The surface this antibody Fv covered lies on a helix-turn-helix protein from Streptosporangiaceae, and it takes in a helix, the loop after it, a nearby strand and the C-terminal tail. All structures and binding outcomes here were computational estimates, and none was measured.

Target: MPPTIRLRDGADERLKKAFALDTDTALANHIGVDQGHYSRILNGRTSPGPSFQARLLIAAEKLGIDFYDLFEVVPDPDLQDT

Starting Fv: VH: QVQLQESGPGLVKPSETLSLTCTVSGGSVSGYFRHWGWIRQPPGKGLEWIGSIFPKGITEYNPSLKSRVTISVDTSKNQFSLKMNSMTAADTAVYYCARQIEEYSDDDDGQYLVYFDYWGQGTLVTVSS VL: QSALTQPPSVSGAPGQRVAISCTGSSANIGSRYAVHWYQQLPRTAPKLLIYGNSQRPSGVPDRFSGSQSGTSASLVITGLQPEDEADYFCQSVDYSLKTLVFGTGTKVTVL

Modelled complex:
């Protein structure tokens, strides 16, 4: 599989705390993304695309949270967990 | 390249539990974007999706089978497994394990892709007294 | 369970063109999910043939092509060869039933 991006573990808890939100549904609504798509990204099922990345970064802009606080590169998804 | 191999009993008595294992080689069974599915095919008939397992042990099952199906991962053996309770003659089929690929577009008009790119060879399970 | 409808069989002479239809509903074709195709040679596992409506995996000859329009999809085989004699299945997701659905299958016979 080609290199890709994932959401870091704990990014959801960081953002919920920062926005004073209690649920993943509330966070998805706050950042303007589909809850099902958000849930699949959060659980490592699918890669975040450009629109998801942009919406999350826009929401996090005022908090001083940047790209690498939220996301990481997965250079070779097939070689994980050796 | 990823390879898959089913193993388990070829014969199951009615009302008993089927237990099958899929051994993954050429890649890890666990990690991000690891999707694994079970599909069956009654002799001379079509394909039926049973269920799939995703990272963090999240599962999705065919609603028609959900009450009696469990899929799990054993990372120490690099395997994933199928348990199906209360087997009947209607459950006689070739059972396949497969790697599931999901490609989601967050473009407004993009389509989602959900398909199986690598399949095991299949194992026949007969339910007979 | 809902299935995608395919003709039970199609046939052609070597070198000819055959087409296999895959008919669904708005819940499973032409909406959120793309259509994929599998070839199943006799007594073997299915093999991915077409994904994303029209994309060929590496190693699949360009005489295989796929398309999707409305609530239907089509697999076309040109330059039909004896080794193409197999069962062919389409596949999508039914978003209303929340299940992966396969077509009823089409046997291709080479005359």
């Amino acid at each position: 599989m080609p290199p890709t991006i994932r959401l870091r573990d704990g990014a959801d808890e960081r953002l919920k705390k920062a926005f004073a939100l209690d649920t993943d549904t509330a966070l998805a609504n706050h950042i303007g993304v589909d809850q099902g798509h958000y849930s699949r990204i959060l659980n490592g099922r699918t890669s975040p695309g450009p629109s998801f990345q942009a919406r999350l970064l826009i929401a996090a802009e005022k908090l001083g949270i940047d790209f690498y606080d939220l996301f990481e590169v997965v250079p070779d998804p097939d070689l994980q967990d050796t | 390249q990823v390879q898959l191999q089913e193993s388990g009993p070829g014969l199951v008595k009615p009302s008993e539990t089927l237990s099958l294992t899929c051994t993954v080689s050429g890649g890890s069974v666990s990690g991000y974007f690891r999707h694994w599915g079970w599909i069956r095919q009654p002799p001379g008939k079509g394909l039926e999706w049973i269920g799939s397992i995703f990272p963090k042990g999240i599962t999705e099952y065919n609603p028609s089978l959900k009450s009696r199906v469990t899929i799990s991962v054993d990372t120490s053996k690099n395997q994933f497994s199928l348990k199906m309770n209360s087997m009947t003659a209607a459950d006689t089929a070739v059972y396949y394990c497969a790697r599931q690929i999901e490609e989601y577009s967050d473009d407004d008009d993009g389509q989602y892709l959900v398909y199986f790119d690598y399949w095991g060879q299949g194992t026949l399970v007969t339910v007979s007294s | 369970q809902s299935a995608l409808t395919q003709p039970p069989s199609v046939s052609g002479a070597p070198g000819q063109r055959v087409a296999i239809s895959c008919t669904g509903s708005s819940a499973n074709i032409g909406s959120r999910y793309a259509v994929h195709w599998y070839q199943q040679l006799p007594r073997t596992a299915p093999k991915l043939l077409i994904y994303g409506n029209s994309q060929r995996p590496s190693g699949v000859p360009d005489r295989f092509s796929g398309s999707q329009s409305g609530t239907s999809a089509s697999l076309v085989i040109t330059g039909l060869q004896p080794e193409d004699e197999a069962d062919y299945f389409c596949q999508s997701v039914d978003y209303s039933l929340k299940t992966l659905v396969f077509g009823t299958g089409t046997k291709v016979t080479v005359l």

Numbering runs sequentially along each chain, not by an antibody scheme, and binder residues are marked heavy or light. At the start, heavy Y32 and F33 in CDR-H1 lay against target R6, while heavy E60 and E102 formed salt bridges with target R45. Each trial was built on the best design so far, which I call the template.

Trial 1 was heavy F54D + E60F, and its predicted association with the target was strongly disfavored relative to the template. Both CDR-H2 residues had engaged target R45, the phenylalanine by packing and the glutamate by charge. The variant could not be placed reliably, so its new contacts are unknown. Losing the salt bridge was a plausible cost, but the mutations were not separated.

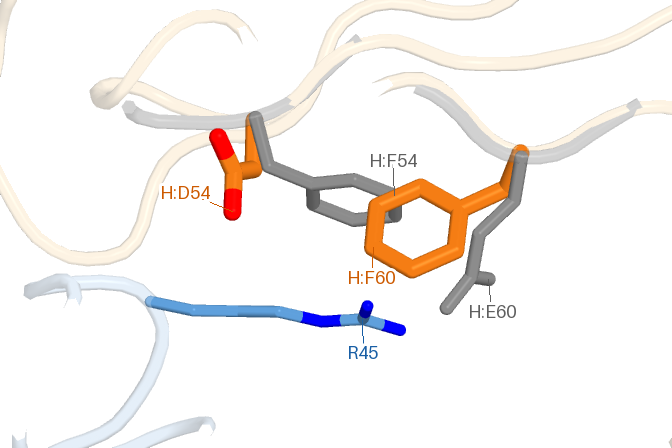
Heavy F54D + E60F laid onto the earlier pose near target R45, with old side chains gray, new ones orange and the target's residue blue. Only one of the repeated predictions is pictured each time, with dashes for its possible hydrogen bonds; the text counts only contacts that most of the models share.

Owing to heavy P55G in trial 2, the modelled complex strengthened, and this became the template. The CDR-H2 proline had rested on target G44 and R45, whereas glycine made no lasting contact. CDR-H1 gained backbone hydrogen bonds to target D78 and T82 while losing others, including those to target R6 and G44. Extra backbone freedom may have let the loops resettle in this background.

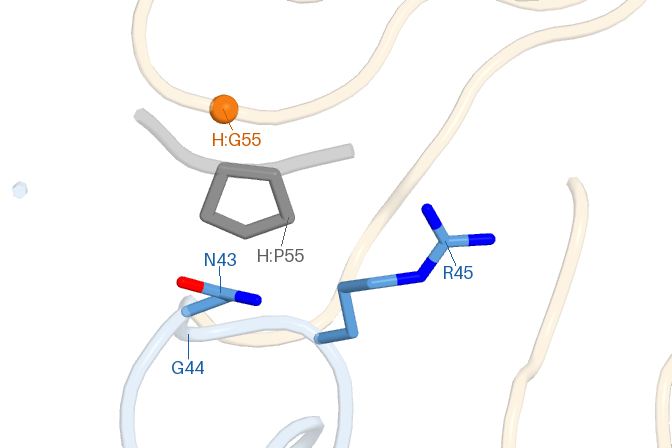
Heavy P55G beside target N43, G44 and R45.

Trial 3 tried heavy H35N; binding rose, per the model, and the mutation was kept. Histidine had both leaned on target R45 and hydrogen-bonded to its backbone, and asparagine retained only the bond. Nearby, heavy Y32 picked up hydrogen bonds to target R6, D9 and Q80, although some other tail contacts went. The smaller polar group perhaps let CDR-H1 sit better.

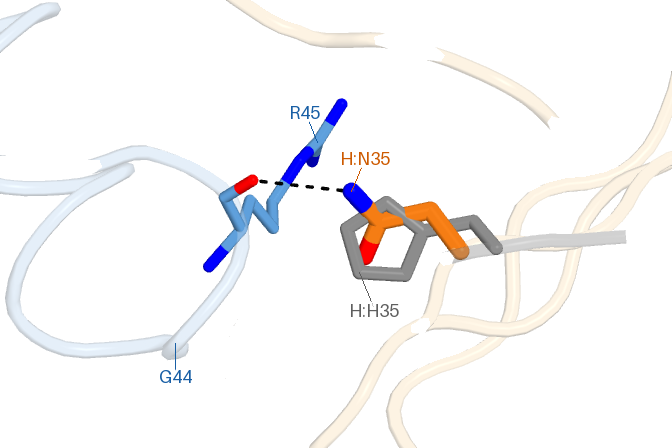
Heavy H35N with target G44 and R45.

Honestly, the heavy R34Q + D109G mutant of trial 4 looked like an improvement in the prediction, and both mutations were carried forward. In this template, heavy R34 had a hydrogen bond to the target P77 backbone and a salt bridge to target D78; glutamine kept just the former. Heavy 109, in CDR-H3, had no persistent contact either way. Heavy F33 and R99 gained packing against target M1, but neither mutation can be credited alone.

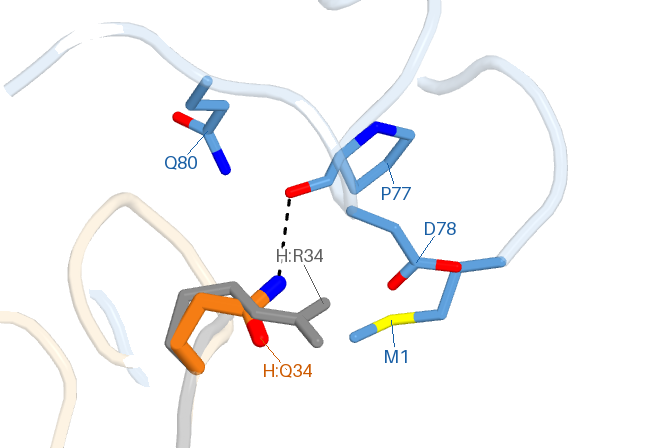
Heavy R34Q among target M1, P77, D78 and Q80.

Trial 5, heavy G26H + D106W, got a computed call of worse. Heavy G26 had only grazed target D78, and histidine found no stable partner. In CDR-H3, the aspartate's hydrogen bond to the target S51 backbone gave way to tryptophan lying across target H37, S51, F52 and R55. The extra packing may not have repaid the lost bond, or the histidine may have been the problem.

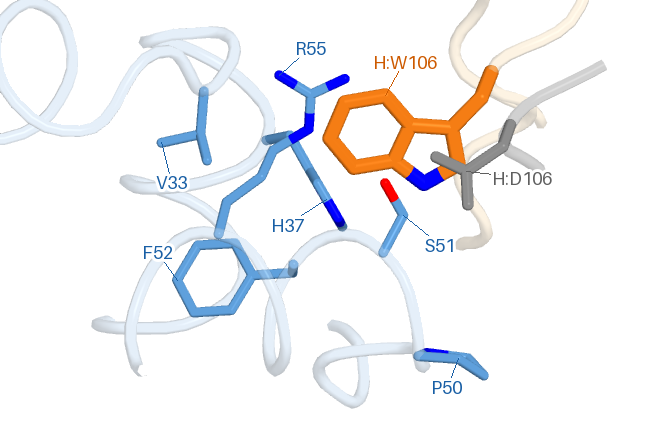
Heavy D106W with target V33, H37, P50, S51, F52 and R55.

Next to the template, the light Y33L variant of trial 6 was predicted to bind far worse. This CDR-L1 tyrosine had hydrogen-bonded to R40 on the target helix. Leucine, shorter and without a hydroxyl, held no contact. Since it was the only mutation, that polar link probably mattered a good deal.

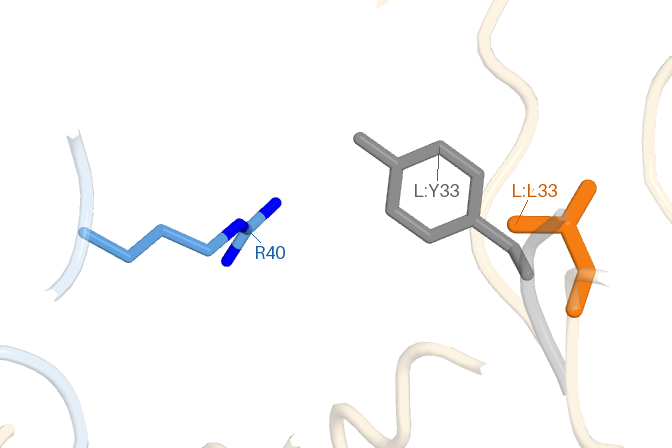
Light Y33L near target R40.

For the binder carrying heavy F54W + Y112L, trial 7, modelled association was heavily disfavored. Tryptophan still lay against target R45, as phenylalanine had. Heavy Y112 in CDR-H3 had hydrogen-bonded to target D34 and covered target D34, G36 and R40, but leucine reached only the arginine. The pose also moved, and heavy Y32 and F33 lost hydrogen bonds. Either the missing tyrosine or the bulkier tryptophan could have been responsible.

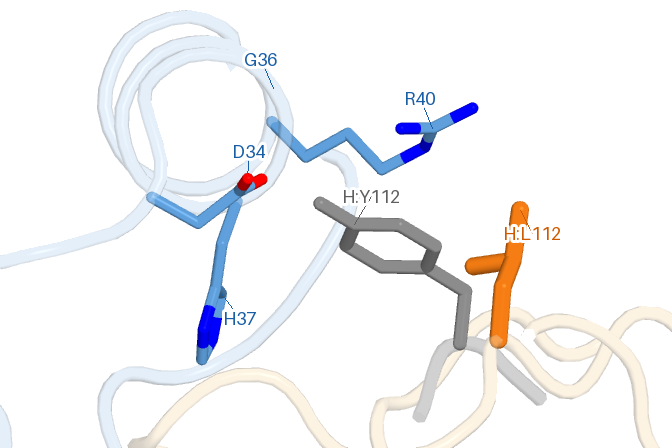
Heavy Y112L with target D34, G36, H37 and R40.

With heavy S30Q in trial 8, the predicted complex stayed about as strong as before, and the template was unchanged. Serine and glutamine both just brushed target Q80 and T82, which suggests an edge position where neither side chain contributed much.

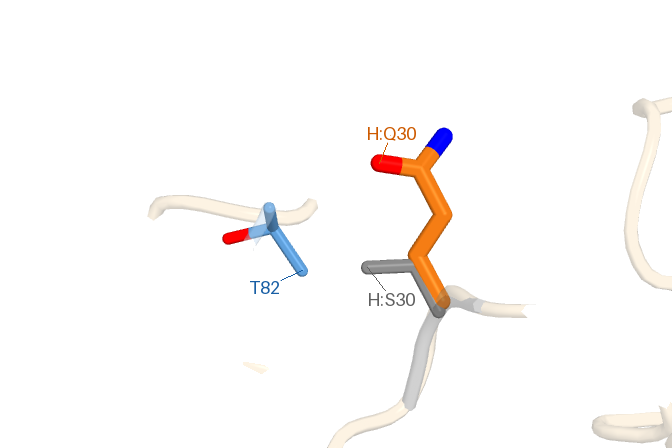
Heavy S30Q next to target T82.

Trial 9 tried heavy F54L; binding held roughly steady, per the model, and the template kept its phenylalanine. Leucine took over the packing against target R45, and heavy K56 added a backbone hydrogen bond with target N43. A nonpolar side chain apparently served here without being aromatic.

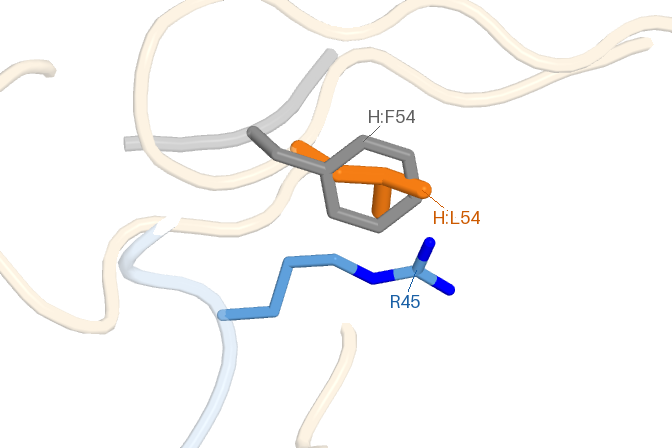
Heavy F54L against target R45.

The heavy F33Q + Q34W mutant of trial 10 honestly looked like a big step backward in the model. Heavy F33 had contacted target M1, T4, R6, T46 and S47, with a backbone bond to target G44. Glutamine hydrogen-bonded to target S47 but touched only that residue and its neighbor T46. Tryptophan at heavy 34 lost the bond to target P77, and heavy Y32 lost its hydrogen bonds too. My reading is that the pair unseated much of CDR-H1.

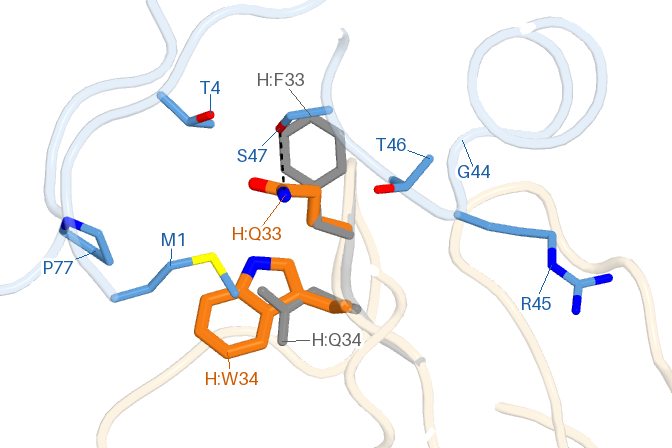
Heavy F33Q + Q34W with target M1, T4, G44 to S47, and P77.

For trial 11, heavy Y104L, the computed call was far worse. The CDR-H3 tyrosine had spanned target D34 and H37, while leucine met only the histidine. Heavy F33 also came off target M1, and new contacts from heavy D107 to target G49, P50 and S51 did not compensate. Tyrosine's reach probably suited this spot.

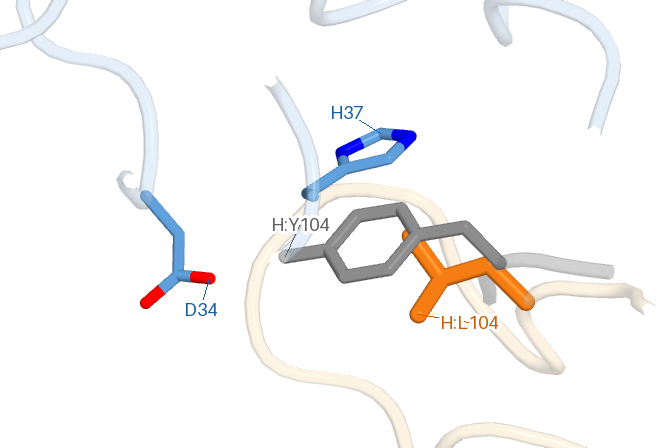
Heavy Y104L beside target D34 and H37.

Next to the template, trial 12's variant, heavy G27D + heavy E60Q + light R32F, was expected to bind far worse. Heavy G27 had only skimmed the target's tail, but heavy E60 and light R32 had formed salt bridges with target R45 and D34, respectively. No trustworthy pose emerged. Removing both charge pairs is the likeliest explanation, though the individual costs are unknown.

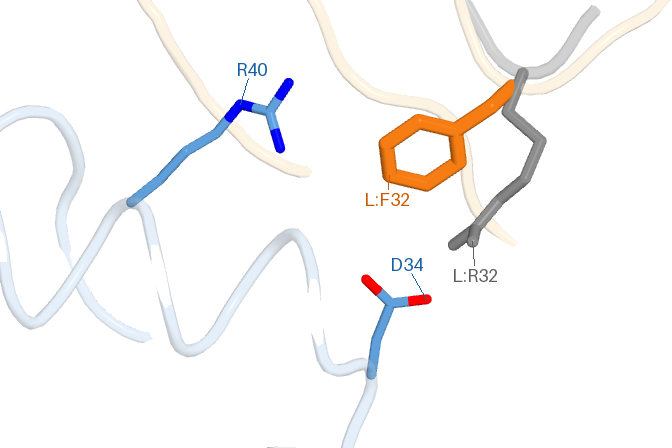
Light R32F laid onto the earlier pose, with target D34 and R40.

For the binder carrying heavy Y32S + N35E + Y104F in trial 13, computed association was strongly disfavored. Serine kept the bonds to target R6 and Q80 but lost the one to target D9, along with the ring's packing on the arginine. Glutamate traded a bond to the target R45 backbone for a salt bridge with that residue. Phenylalanine, like leucine earlier, touched target H37 but not D34. That hints at a role for the heavy Y104 hydroxyl without isolating it.

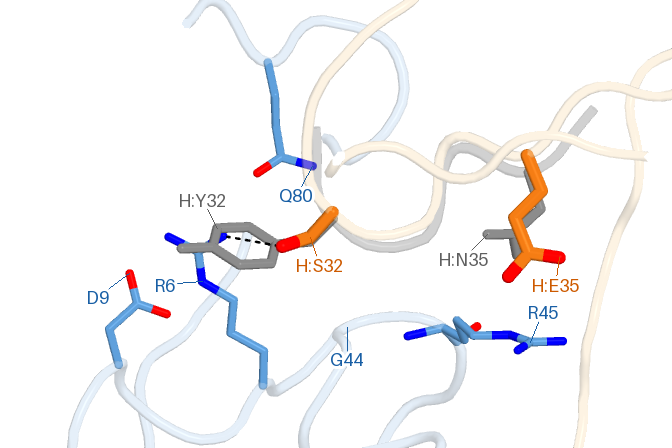
Heavy Y32S + N35E with target R6, D9, G44, R45 and Q80.

Owing to heavy G31T in trial 14, the modelled complex weakened sharply. Glycine had scarcely reached target Q80. Threonine settled against target P77, but heavy S28 lost its backbone bond to target D78, and heavy Y32 its bonds to target R6 and D9. Glycine may have allowed a loop shape that a branched side chain could not.

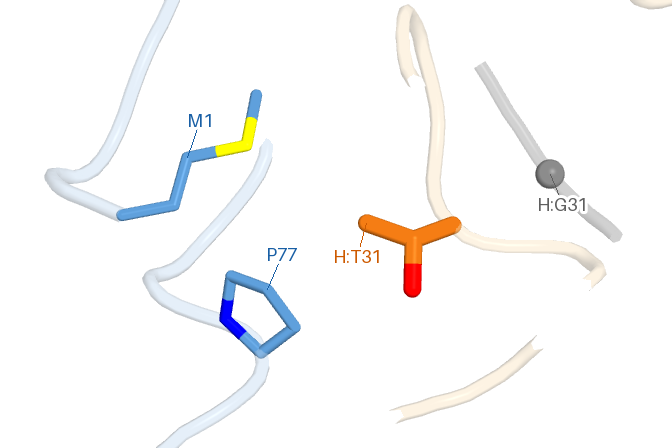
Heavy G31T near target M1 and P77, with the old binder laid onto the new pose.

Trial 15 tried heavy G55P + heavy V114I + light Y95E; binding rose, per the model, and all three were kept. None of these positions had held a stable contact in the template. The restored proline rested on target G44, isoleucine grazed target R40, and light E95 still had no steady partner. Heavy F33 gained target V74, while heavy K56 came off target N43. These contacts do not clearly explain the gain, and since removing this proline had helped earlier, its effect may depend on the background.

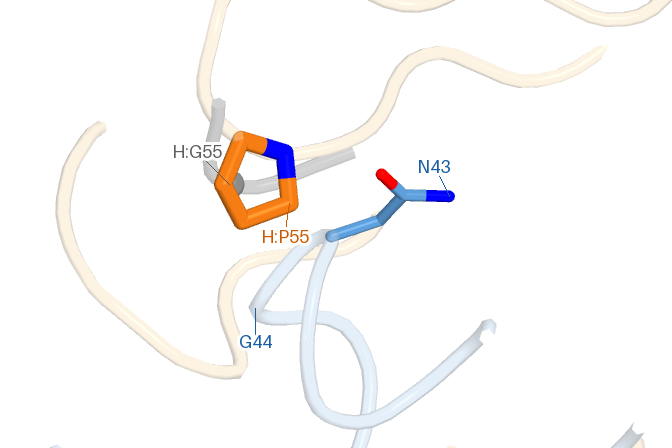
Heavy G55P beside target N43 and G44.

That design was the best overall, with a confidently modelled interface and predicted binding far better than the start. Its net mutations were heavy R34Q + H35N + D109G + V114I and light Y95E.

Final Fv: VH: QVQLQESGPGLVKPSETLSLTCTVSGGSVSGYFQNWGWIRQPPGKGLEWIGSIFPKGITEYNPSLKSRVTISVDTSKNQFSLKMNSMTAADTAVYYCARQIEEYSDDDGGQYLIYFDYWGQGTLVTVSS VL: QSALTQPPSVSGAPGQRVAISCTGSSANIGSRYAVHWYQQLPRTAPKLLIYGNSQRPSGVPDRFSGSQSGTSASLVITGLQPEDEADYFCQSVDESLKTLVFGTGTKVTVL

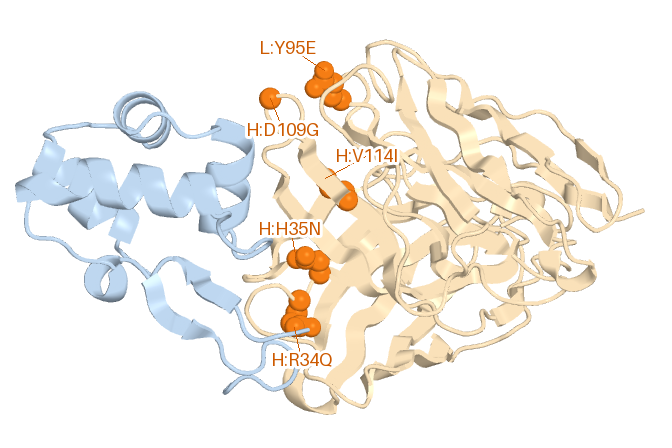
The whole final complex, with the target pale blue, the binder pale orange and side chains that differ from the start as orange spheres.

For this target, the predictions favored aromatics at heavy 32 and 33 around target R6, glycine at heavy 31, and neutral amides at heavy 34 and 35 bonding to the target backbone. Around target R45, they favored glutamate at heavy 60, alongside the unmutated heavy E102, and either phenylalanine or leucine at heavy 54. Along the target's D34 to R40 stretch, they favored tyrosines at heavy 104, heavy 112 and light 33, plus arginine at light 32. Single mutations supported the preferences at heavy 31, 35, 54 and 104 and light 33; the rest came from contacts and combined mutations. Going by the models, I would avoid turning those tyrosines into leucine, removing the charges facing target R45 and D34, or adding bulk at the expense of existing hydrogen bonds.